Scientist: The surface this nanobody covers is mostly helical, with acidic side chains among hydrophobic ones and a few loop residues. It belongs to a CdiI immunity protein domain-containing protein from Burkholderiaceae.

The target sequence is MIDESEYPEFHVLFGAYLNQDSEYWGETVDEIVSCFKRDSSPEEIQATLAEIDKFKKETAENLDEIFSETYGFNFDPILWGYTTESFFEELRRLLRE

The starting nanobody is EVQLVESGGGVVQPGGSLRLSCAASGFTISYYAMSWVRQAPGKGPEWVSSIIVGKGIILYADSVKGRFTISRDNSKNTLYLQMNSLRPEDTALYYCAKEAMFSGRAGYSSQGTLVTVSS

Backbone model:
């Protein structure tokens, strides 16, 4: 069970940007994440990067299952052409530039 | 268990005001985007307003800008919608939603509270 207090940036990212209404922001993960970055402070972007690392560490070999249980209603990486791991790699790249 | 309970609806005349409340339990509203959505009789859901907590962003549908105000009280875990200068076309079932945004489709939603604007 993921503690909601540990992932505030993920909650916003997947609850307001990469969700069923993502077309408001853009058509691709790149475009949607650009909007999230525009609306975030540099500190919030760094916090998001740290949440990726923390989530992967806390879920270990159960990454796919726990991500799907936690955020899968909002966002399914497979439908966008990613695995969960490759999505996090792309997200990290996008958040950095 | 996630639960959202709306209140504050009623019957008012055109030009009147109402304040809707949405009490949340089972989650902390300050960690999530929260929205108001309405559904008029015979129509699909229509997004009204959202607050994206943590980003300091508040958004309104064009049809309600300047008349409606979304707010929250984190200590009461409650979302509000102040509705002023009400018009007959604002008549709808109003409900709050966790993490649903602009399409009016909700990840979590509730029973709603009915607002009727008529003379």
């Amino acid at each position: 069970m993921i503690d909601e207090s540990e992932y505030p940036e993920f909650h916003v990212l997947f609850g307001a940007y990469l969700n069923q209404d993502s077309e408001y922001w853009g058509e691709t993960v790149d475009e949607i994440v650009s909007c999230f970055k525009r609306d975030s402070s540099p500190e919030e972007i760094q916090a998001t990067l740290a949440e990726i690392d923390k989530f992967k560490k806390e879920t270990a070999e159960n990454l796919d299952e726990i991500f799907s249980e936690t955020y899968g209603f909002n966002f399914d990486p497979i439908l966008w052409g990613y695995t969960t791991e490759s999505f996090f790699e792309e997200l990290r790249r996008l958040l950095r530039e | 268990e996630v639960q959202l309970v709306e209140s504050g609806g009623g019957v008012v005349q055109p030009g009147g005001s109402l304040r809707l409340s949405c009490a949340a339990s089972g989650f902390t509203i300050s960690y999530y985007a929260m929205s108001w959505v309405r559904q008029a009789p015979g129509k699909g859901p229509e997004w009204v307003s959202s607050i994206i907590v943590g980003k300091g962003i508040i958004l309104y549908a064009d049809s309600v800008k300047g008349r409606f105000t979304i707010s929250r009280d984190n200590s009461k875990n409650t979302l509000y919608l102040q509705m002023n200068s009400l018009r007959p076309e604002d008549t709808a079932l109003y409900y709050c939603a966790k993490e649903a945004m602009f399409s009016g489709r909700a990840g979590y939603s509730s029973q709603g509270t009915l607002v009727t604007v008529s003379s």

How do they meet?

Colleague: All the structures and binding outcomes here are computed, and none is measured in an experiment. Numbering runs sequentially along each chain, without an antibody scheme. In the binder's first variable loop, CDR1, Thr28, Tyr31 and Tyr32 gather around target Glu4. In CDR2, Ile52 rests against target Ala16 and Trp25, while Lys55 forms salt bridges with target Glu9 and Glu44. In CDR3, Glu99 hydrogen-bonds to target Asn74, and Phe102 and Ser103 to target Asp21.

Scientist: What does Tyr31Leu + Ile52Tyr do to the binder?

Colleague: Predicted affinity falls sharply. The mutant has no reliable placement, so its contacts are unknown. Leucine may fit poorly where Tyr31 meets target Glu4 and Ser5, or the bulkier Tyr52 may crowd target Ala16 and Trp25. The starting design remains the best so far.

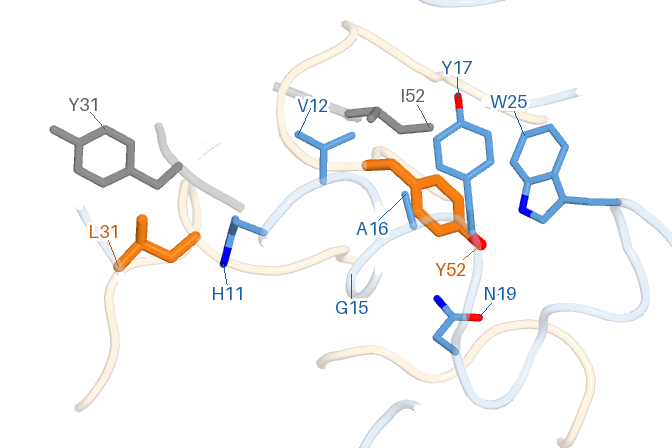
Ile52Tyr + Tyr31Leu is shown near target His11, Ala16 and Trp25, with old side chains gray, new ones orange and target residues blue. The close-ups each come from a single predicted structure, whose polar contacts are dashed; the text goes by what most predictions agree on, which may be fewer bonds.

Scientist: And Tyr31Leu + Gly107Glu?

Colleague: Computed binding goes far down. Leu31 leaves target Glu4 and Ser5 and only grazes His11, while binder Thr28 and Tyr32 lose their hydrogen bonds to Glu4. In CDR3, Glu107 settles against target Phe73, apparently too little to compensate.

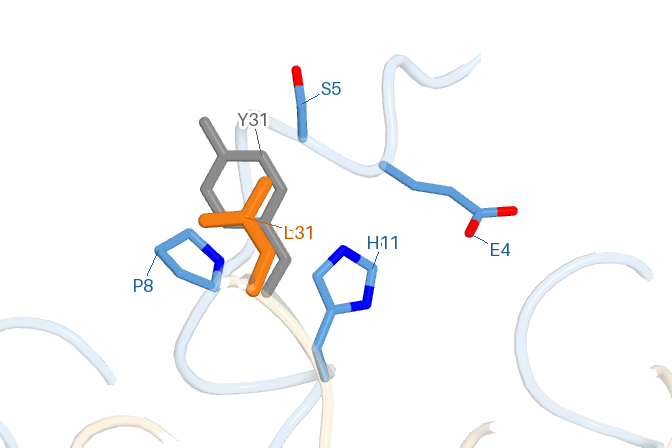
Tyr31Leu is shown with target Glu4, Ser5, Pro8 and His11.

Scientist: How about Tyr32Leu + Ser103Trp?

Colleague: That is predicted to be very damaging, and no dependable pose emerges. Leucine cannot reproduce Tyr32's hydrogen bond to target Glu4, and tryptophan replaces the small hydroxyl that bonds to target Asp21. Either could be responsible.

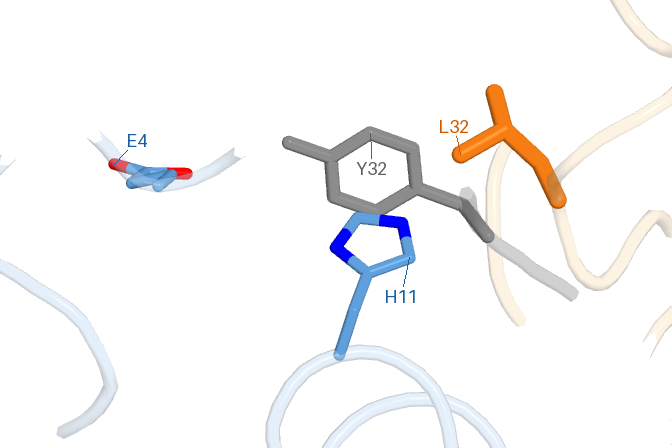
Tyr32Leu appears beside target Glu4 and His11.

Scientist: What happens with Glu99His + Gly107Trp?

Colleague: Predicted binding is much weaker, with the binder's position uncertain. Glu99 normally lies against target Gly15 and bonds to Asn74, while Gly107 just brushes target Phe73. Histidine might lose that bond, or tryptophan might not fit.

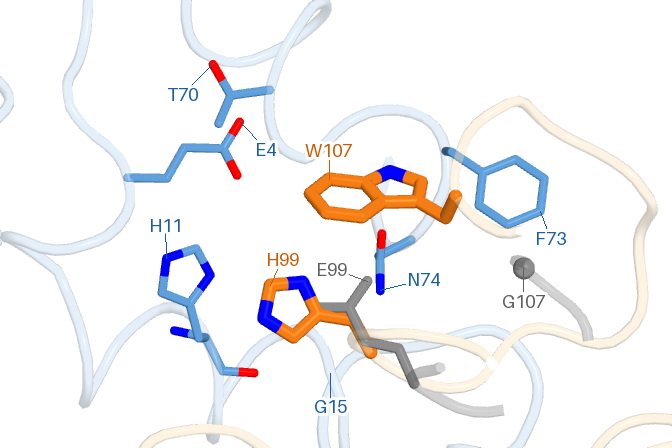
Glu99His + Gly107Trp is drawn with target Gly15, Phe73 and Asn74.

Scientist: And Tyr32His + Lys55Asp?

Colleague: It is expected to hurt badly. There is no trustworthy pose, but aspartate would put negative charge where lysine pairs with target Glu9 and Glu44, which suggests repulsion. The shorter His32 may also fail to reach target Glu4.

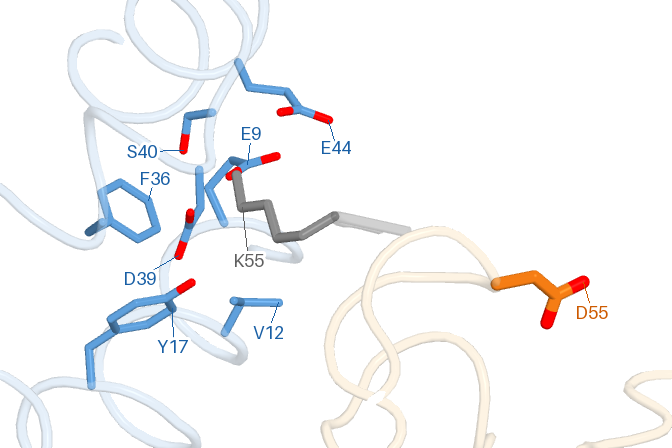
Lys55Asp is overlaid on the earlier design's pose near target Glu9, Ser40 and Glu44.

Scientist: What about Tyr31Phe + Val53Pro + Lys55Arg?

Colleague: Predicted affinity falls. Arg55 keeps the salt bridges, and Pro53 fits closer to target Val12 than valine does. However, Phe31 slips away from target Glu4 and Ser5, binder Glu99 leaves target Gly15, and binder Ser103 loses its backbone bond to target Asp21. No single mutation can take the blame.

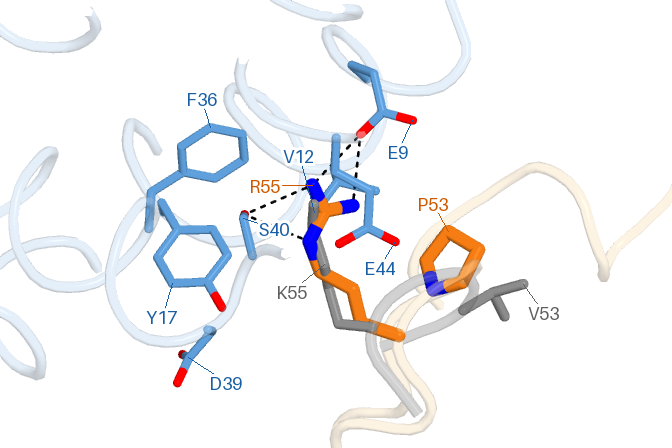
Lys55Arg + Val53Pro is shown with target Glu9, Val12 and Glu44.

Scientist: How does Tyr31Asn + Arg105Gln fare?

Colleague: Computed binding goes down steeply. Asn31 merely skims target Pro8, His11 and Val12, and binder Thr28 and Tyr32 stop hydrogen-bonding to target Glu4. Gln105 gives up arginine's faint contact with target Asp21. Binder Leu59 gains contact with target Tyr24, but the loosened CDR1 probably matters more.

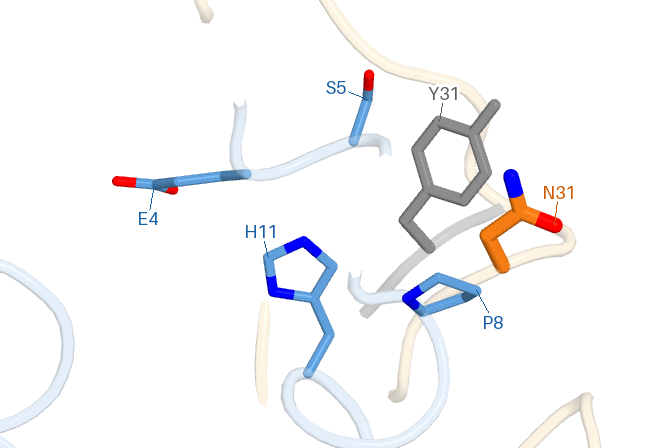
Tyr31Asn appears with target Glu4, Ser5, Pro8 and His11.

Scientist: And Tyr31Asn + Tyr32Asn + Ala100Lys?

Colleague: This combination is predicted to be severely damaging, and the mutant cannot be placed with confidence. It removes the aromatic rings beside target Glu4 and puts a long side chain where alanine lightly touches target Asp21. Lost packing and crowding are both plausible.

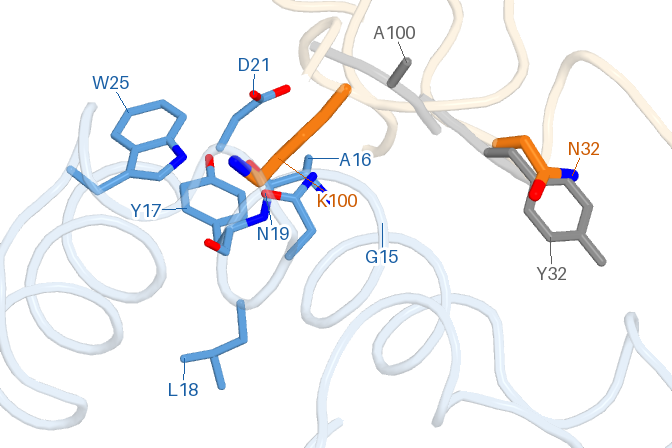
Ala100Lys + Tyr32Asn is overlaid on the earlier design's pose, with target Gly15, Ala16, Asn19 and Asp21.

Scientist: What does Thr28Arg + Lys55Ile give?

Colleague: Far weaker predicted binding, without a settled pose. Isoleucine might mimic lysine's packing against target Val12 and Phe36, but it cannot form salt bridges. The Thr28 hydroxyl that bonds to target Glu4 is gone too.

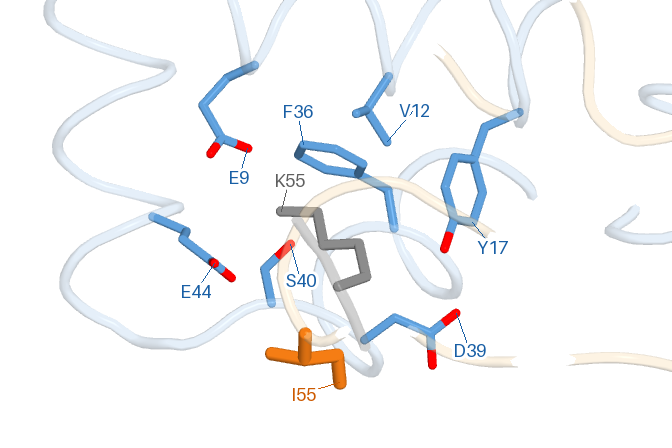
Lys55Ile is overlaid on the earlier design's pose near target Glu9, Val12, Phe36 and Glu44.

Scientist: And Tyr31Arg + Lys55Glu + Phe102Thr?

Colleague: Predicted affinity falls a long way, and the arrangement is unresolved. Glu55 would face the target's acids, Arg31 replaces a ring beside target Glu4, and threonine is probably too small to cover target Tyr24 and Trp25 as Phe102 does.

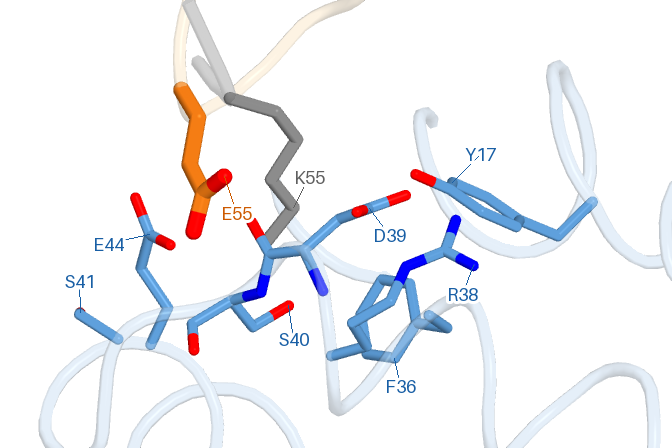
Lys55Glu is overlaid on the earlier design's pose near target Asp39, Ser40 and Glu44.

Scientist: How about Tyr32Phe + Ile52Leu?

Colleague: The pair is expected to hurt greatly. Leu52 keeps isoleucine's contacts with target Ala16 and Trp25. Phe32 still meets target His11 but lets go of Glu4, as do binder Thr28 and Tyr31. New contacts with target His11, Val12 and Tyr24 do not compensate. I suspect the missing hydroxyl, though this mutant does not isolate it.

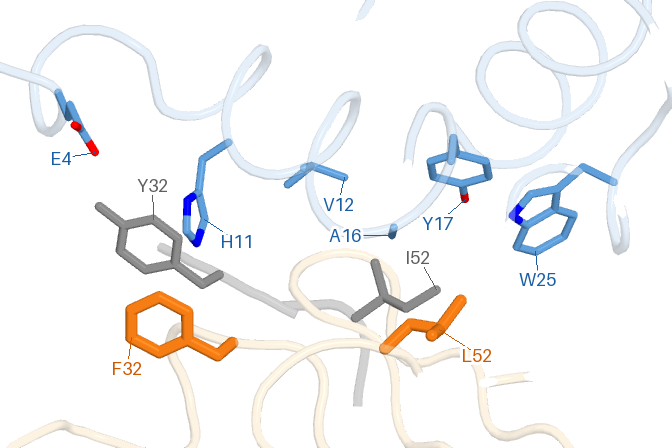
Ile52Leu + Tyr32Phe is drawn with target Glu4, His11, Ala16 and Trp25.

Scientist: What about Tyr31Leu + Gly107Leu?

Colleague: Computed binding goes down heavily. Leu107 finds no lasting partner, Leu31 hardly reaches target His11, and binder Thr28 and Tyr32 again lose their bonds to target Glu4. The same losses with different residues at 107 point toward Leu31.

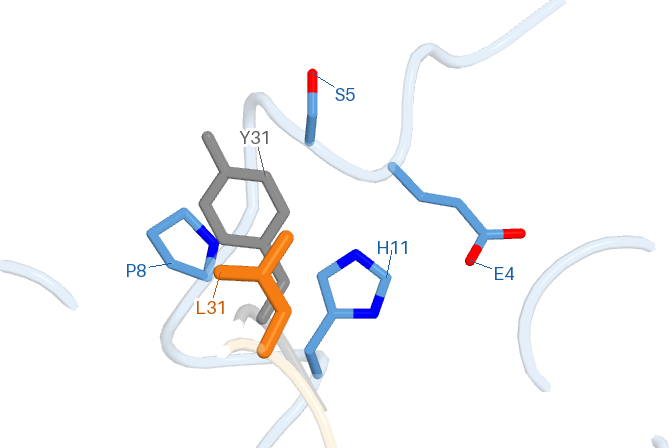
Tyr31Leu is drawn beside target Glu4, Ser5, Pro8 and His11.

Scientist: And Tyr31Leu + Lys55Arg?

Colleague: Predicted binding is weaker. Arg55 retains the salt bridges and adds a hydrogen bond to the backbone of target Asp39. Yet target Glu4 loses its packing with binder positions 31 and 32 and its bonds from Thr28, so leucine again looks like the liability.

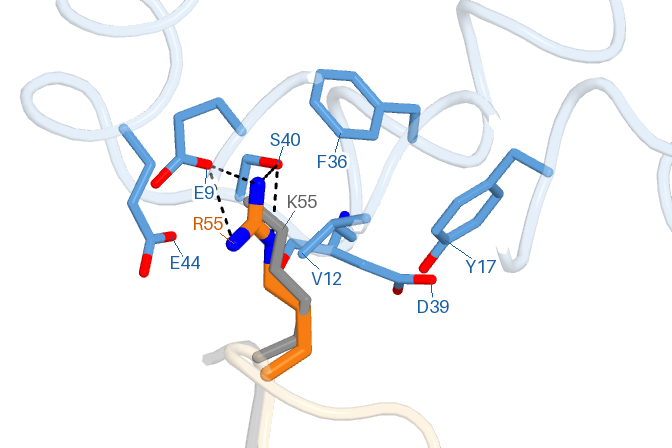
Lys55Arg appears with target Glu9, Asp39, Ser40 and Glu44.

Scientist: How does Ala33Ile + Gly54Val + Lys55Arg fare?

Colleague: Computed binding goes down drastically, and no reliable arrangement emerges. Binder Ala33 only skims target Gly15 and Ala16, and Gly54 just reaches target Glu44, so larger, branched side chains may not fit. Valine could also restrict a loop shape that glycine allows. Since Arg55 keeps its salt bridges in other mutants, I suspect the added bulk.

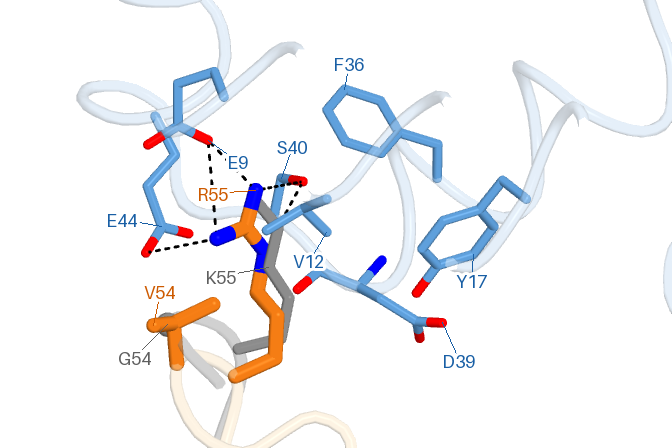
Lys55Arg + Gly54Val is shown with target Glu9, Val12, Ser40 and Glu44.

Scientist: What happens with Lys55Arg + Met101His?

Colleague: Predicted affinity rises, making this the best design so far, and both mutations carry forward. Arg55 preserves lysine's salt bridges, its bond to target Ser40 and its packing against Val12 and Phe36, and now also lies against Glu44. Its broad, positively charged end may suit this acidic patch. His101, like methionine, only brushes target Asp21, so arginine is the likelier contributor, though neither mutation appears alone.

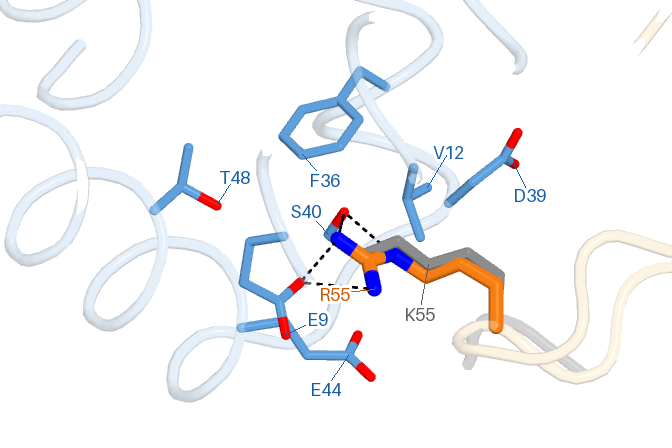
Lys55Arg is drawn with target Glu9, Val12, Phe36, Ser40 and Glu44.

Scientist: And Tyr31Phe + Ile57Val + Gly107Gln?

Colleague: Together they are predicted to be advantageous, and all three join the best design so far. Here Phe31 holds tyrosine's place against target Glu4 and Ser5, suggesting that the ring matters more than the hydroxyl. Val57 meets target Asp39 as isoleucine does, and position 107 has no lasting partner before or after. The contacts do not explain the gain.

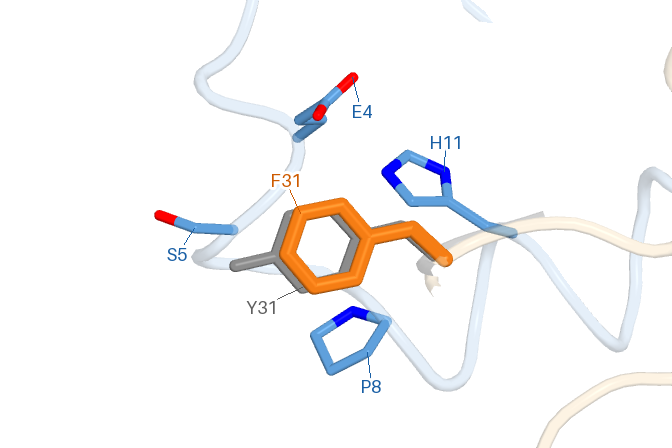
Tyr31Phe appears beside target Glu4, Ser5, Pro8 and His11.

Scientist: What does Ile29Phe + Val53Pro give?

Colleague: Predicted binding is stronger, so this becomes the best design so far. Pro53 nestles against target Val12, which valine only grazes. Position 29 makes no persistent target contact either way, but nearby Phe31 now also covers target Pro8 and His11, perhaps because CDR1 settles differently. Binder Arg55 trades packing against target Ser40 for Asp39. Proline also appears in an earlier mutant with weaker predicted binding, so any benefit may depend on the accompanying residues.

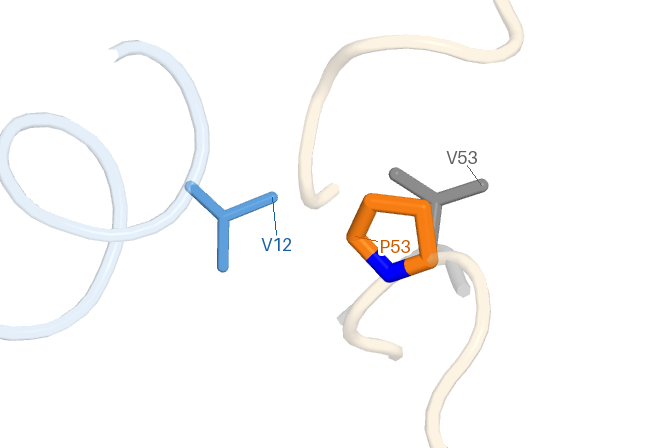
Val53Pro is shown with target Val12.

Scientist: How about Phe31Leu + Ala33Leu + Gly104Leu?

Colleague: Predicted affinity falls steeply. Leu31 keeps target Ser5 and His11 but loses Glu4 and Pro8. Leu33 presses closer to target Ala16 than alanine does, while Leu104, like glycine, finds no lasting partner. Target Glu4 also loses its bond from binder Thr28 and its packing with Tyr32, and binder Trp47 leaves target Tyr24. This resembles the other Leu31 mutants, although crowding at 33 could contribute.

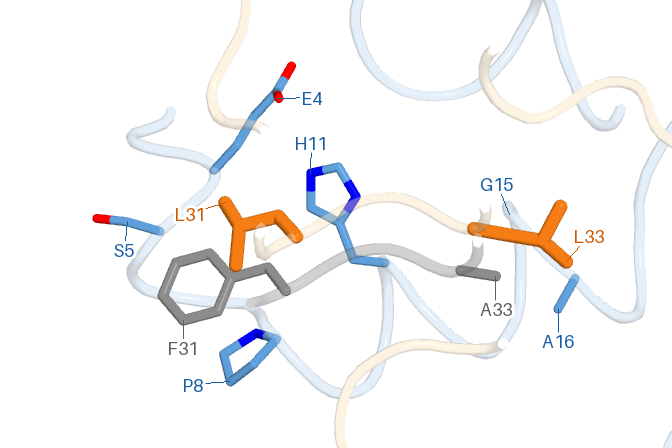
Phe31Leu + Ala33Leu is drawn with target Glu4, Ser5, Pro8, His11 and Ala16.

Scientist: Which design is best overall?

Colleague: The one carrying Ile29Phe + Tyr31Phe + Val53Pro + Lys55Arg + Ile57Val + Met101His + Gly107Gln. Its predicted binding is far stronger than the starting nanobody's, and its interface is modelled with confidence.

Its sequence is EVQLVESGGGVVQPGGSLRLSCAASGFTFSFYAMSWVRQAPGKGPEWVSSIIPGRGVILYADSVKGRFTISRDNSKNTLYLQMNSLRPEDTALYYCAKEAHFSGRAQYSSQGTLVTVSS

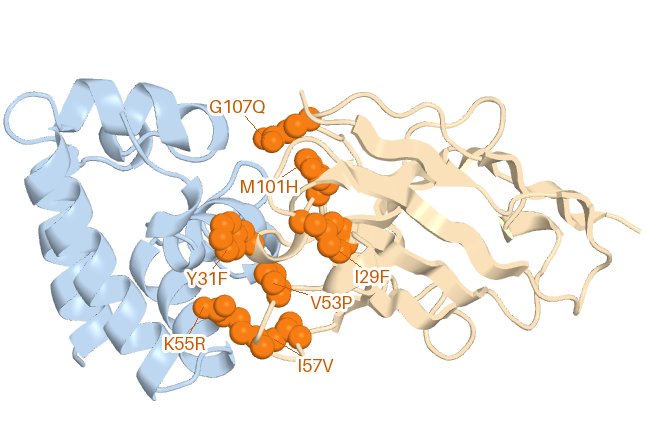
The whole final complex shows the target in pale blue and the binder in pale orange, with side chains that differ from the start as orange spheres.

Scientist: So what does this target want from a binder?

Colleague: The predictions favor a CDR1 that holds target Glu4, with an aromatic ring at binder position 31 and hydroxyl groups from Thr28 and Tyr32. At binder position 55 they favor a long, positive side chain that bridges target Glu9 and Glu44, arginine in the best design. Nearby, compact hydrophobic residues suit the surface: Ile52 against target Ala16, Tyr17 and Trp25, and Pro53 against target Val12. In CDR3, the best design keeps Glu99 bonded to target Asn74, the Phe102 ring over target Tyr24 and Trp25, and Ser103 bonded to target Asp21.

They disfavor leucine or asparagine at binder position 31, replacing Tyr32, and acidic or uncharged residues at 55. Extra bulk at 33, 54, 100 or 103 also looks risky. Because the mutations always come in combinations, these preferences are inferences, best supported at 31, 32 and 55, where several mutants agree.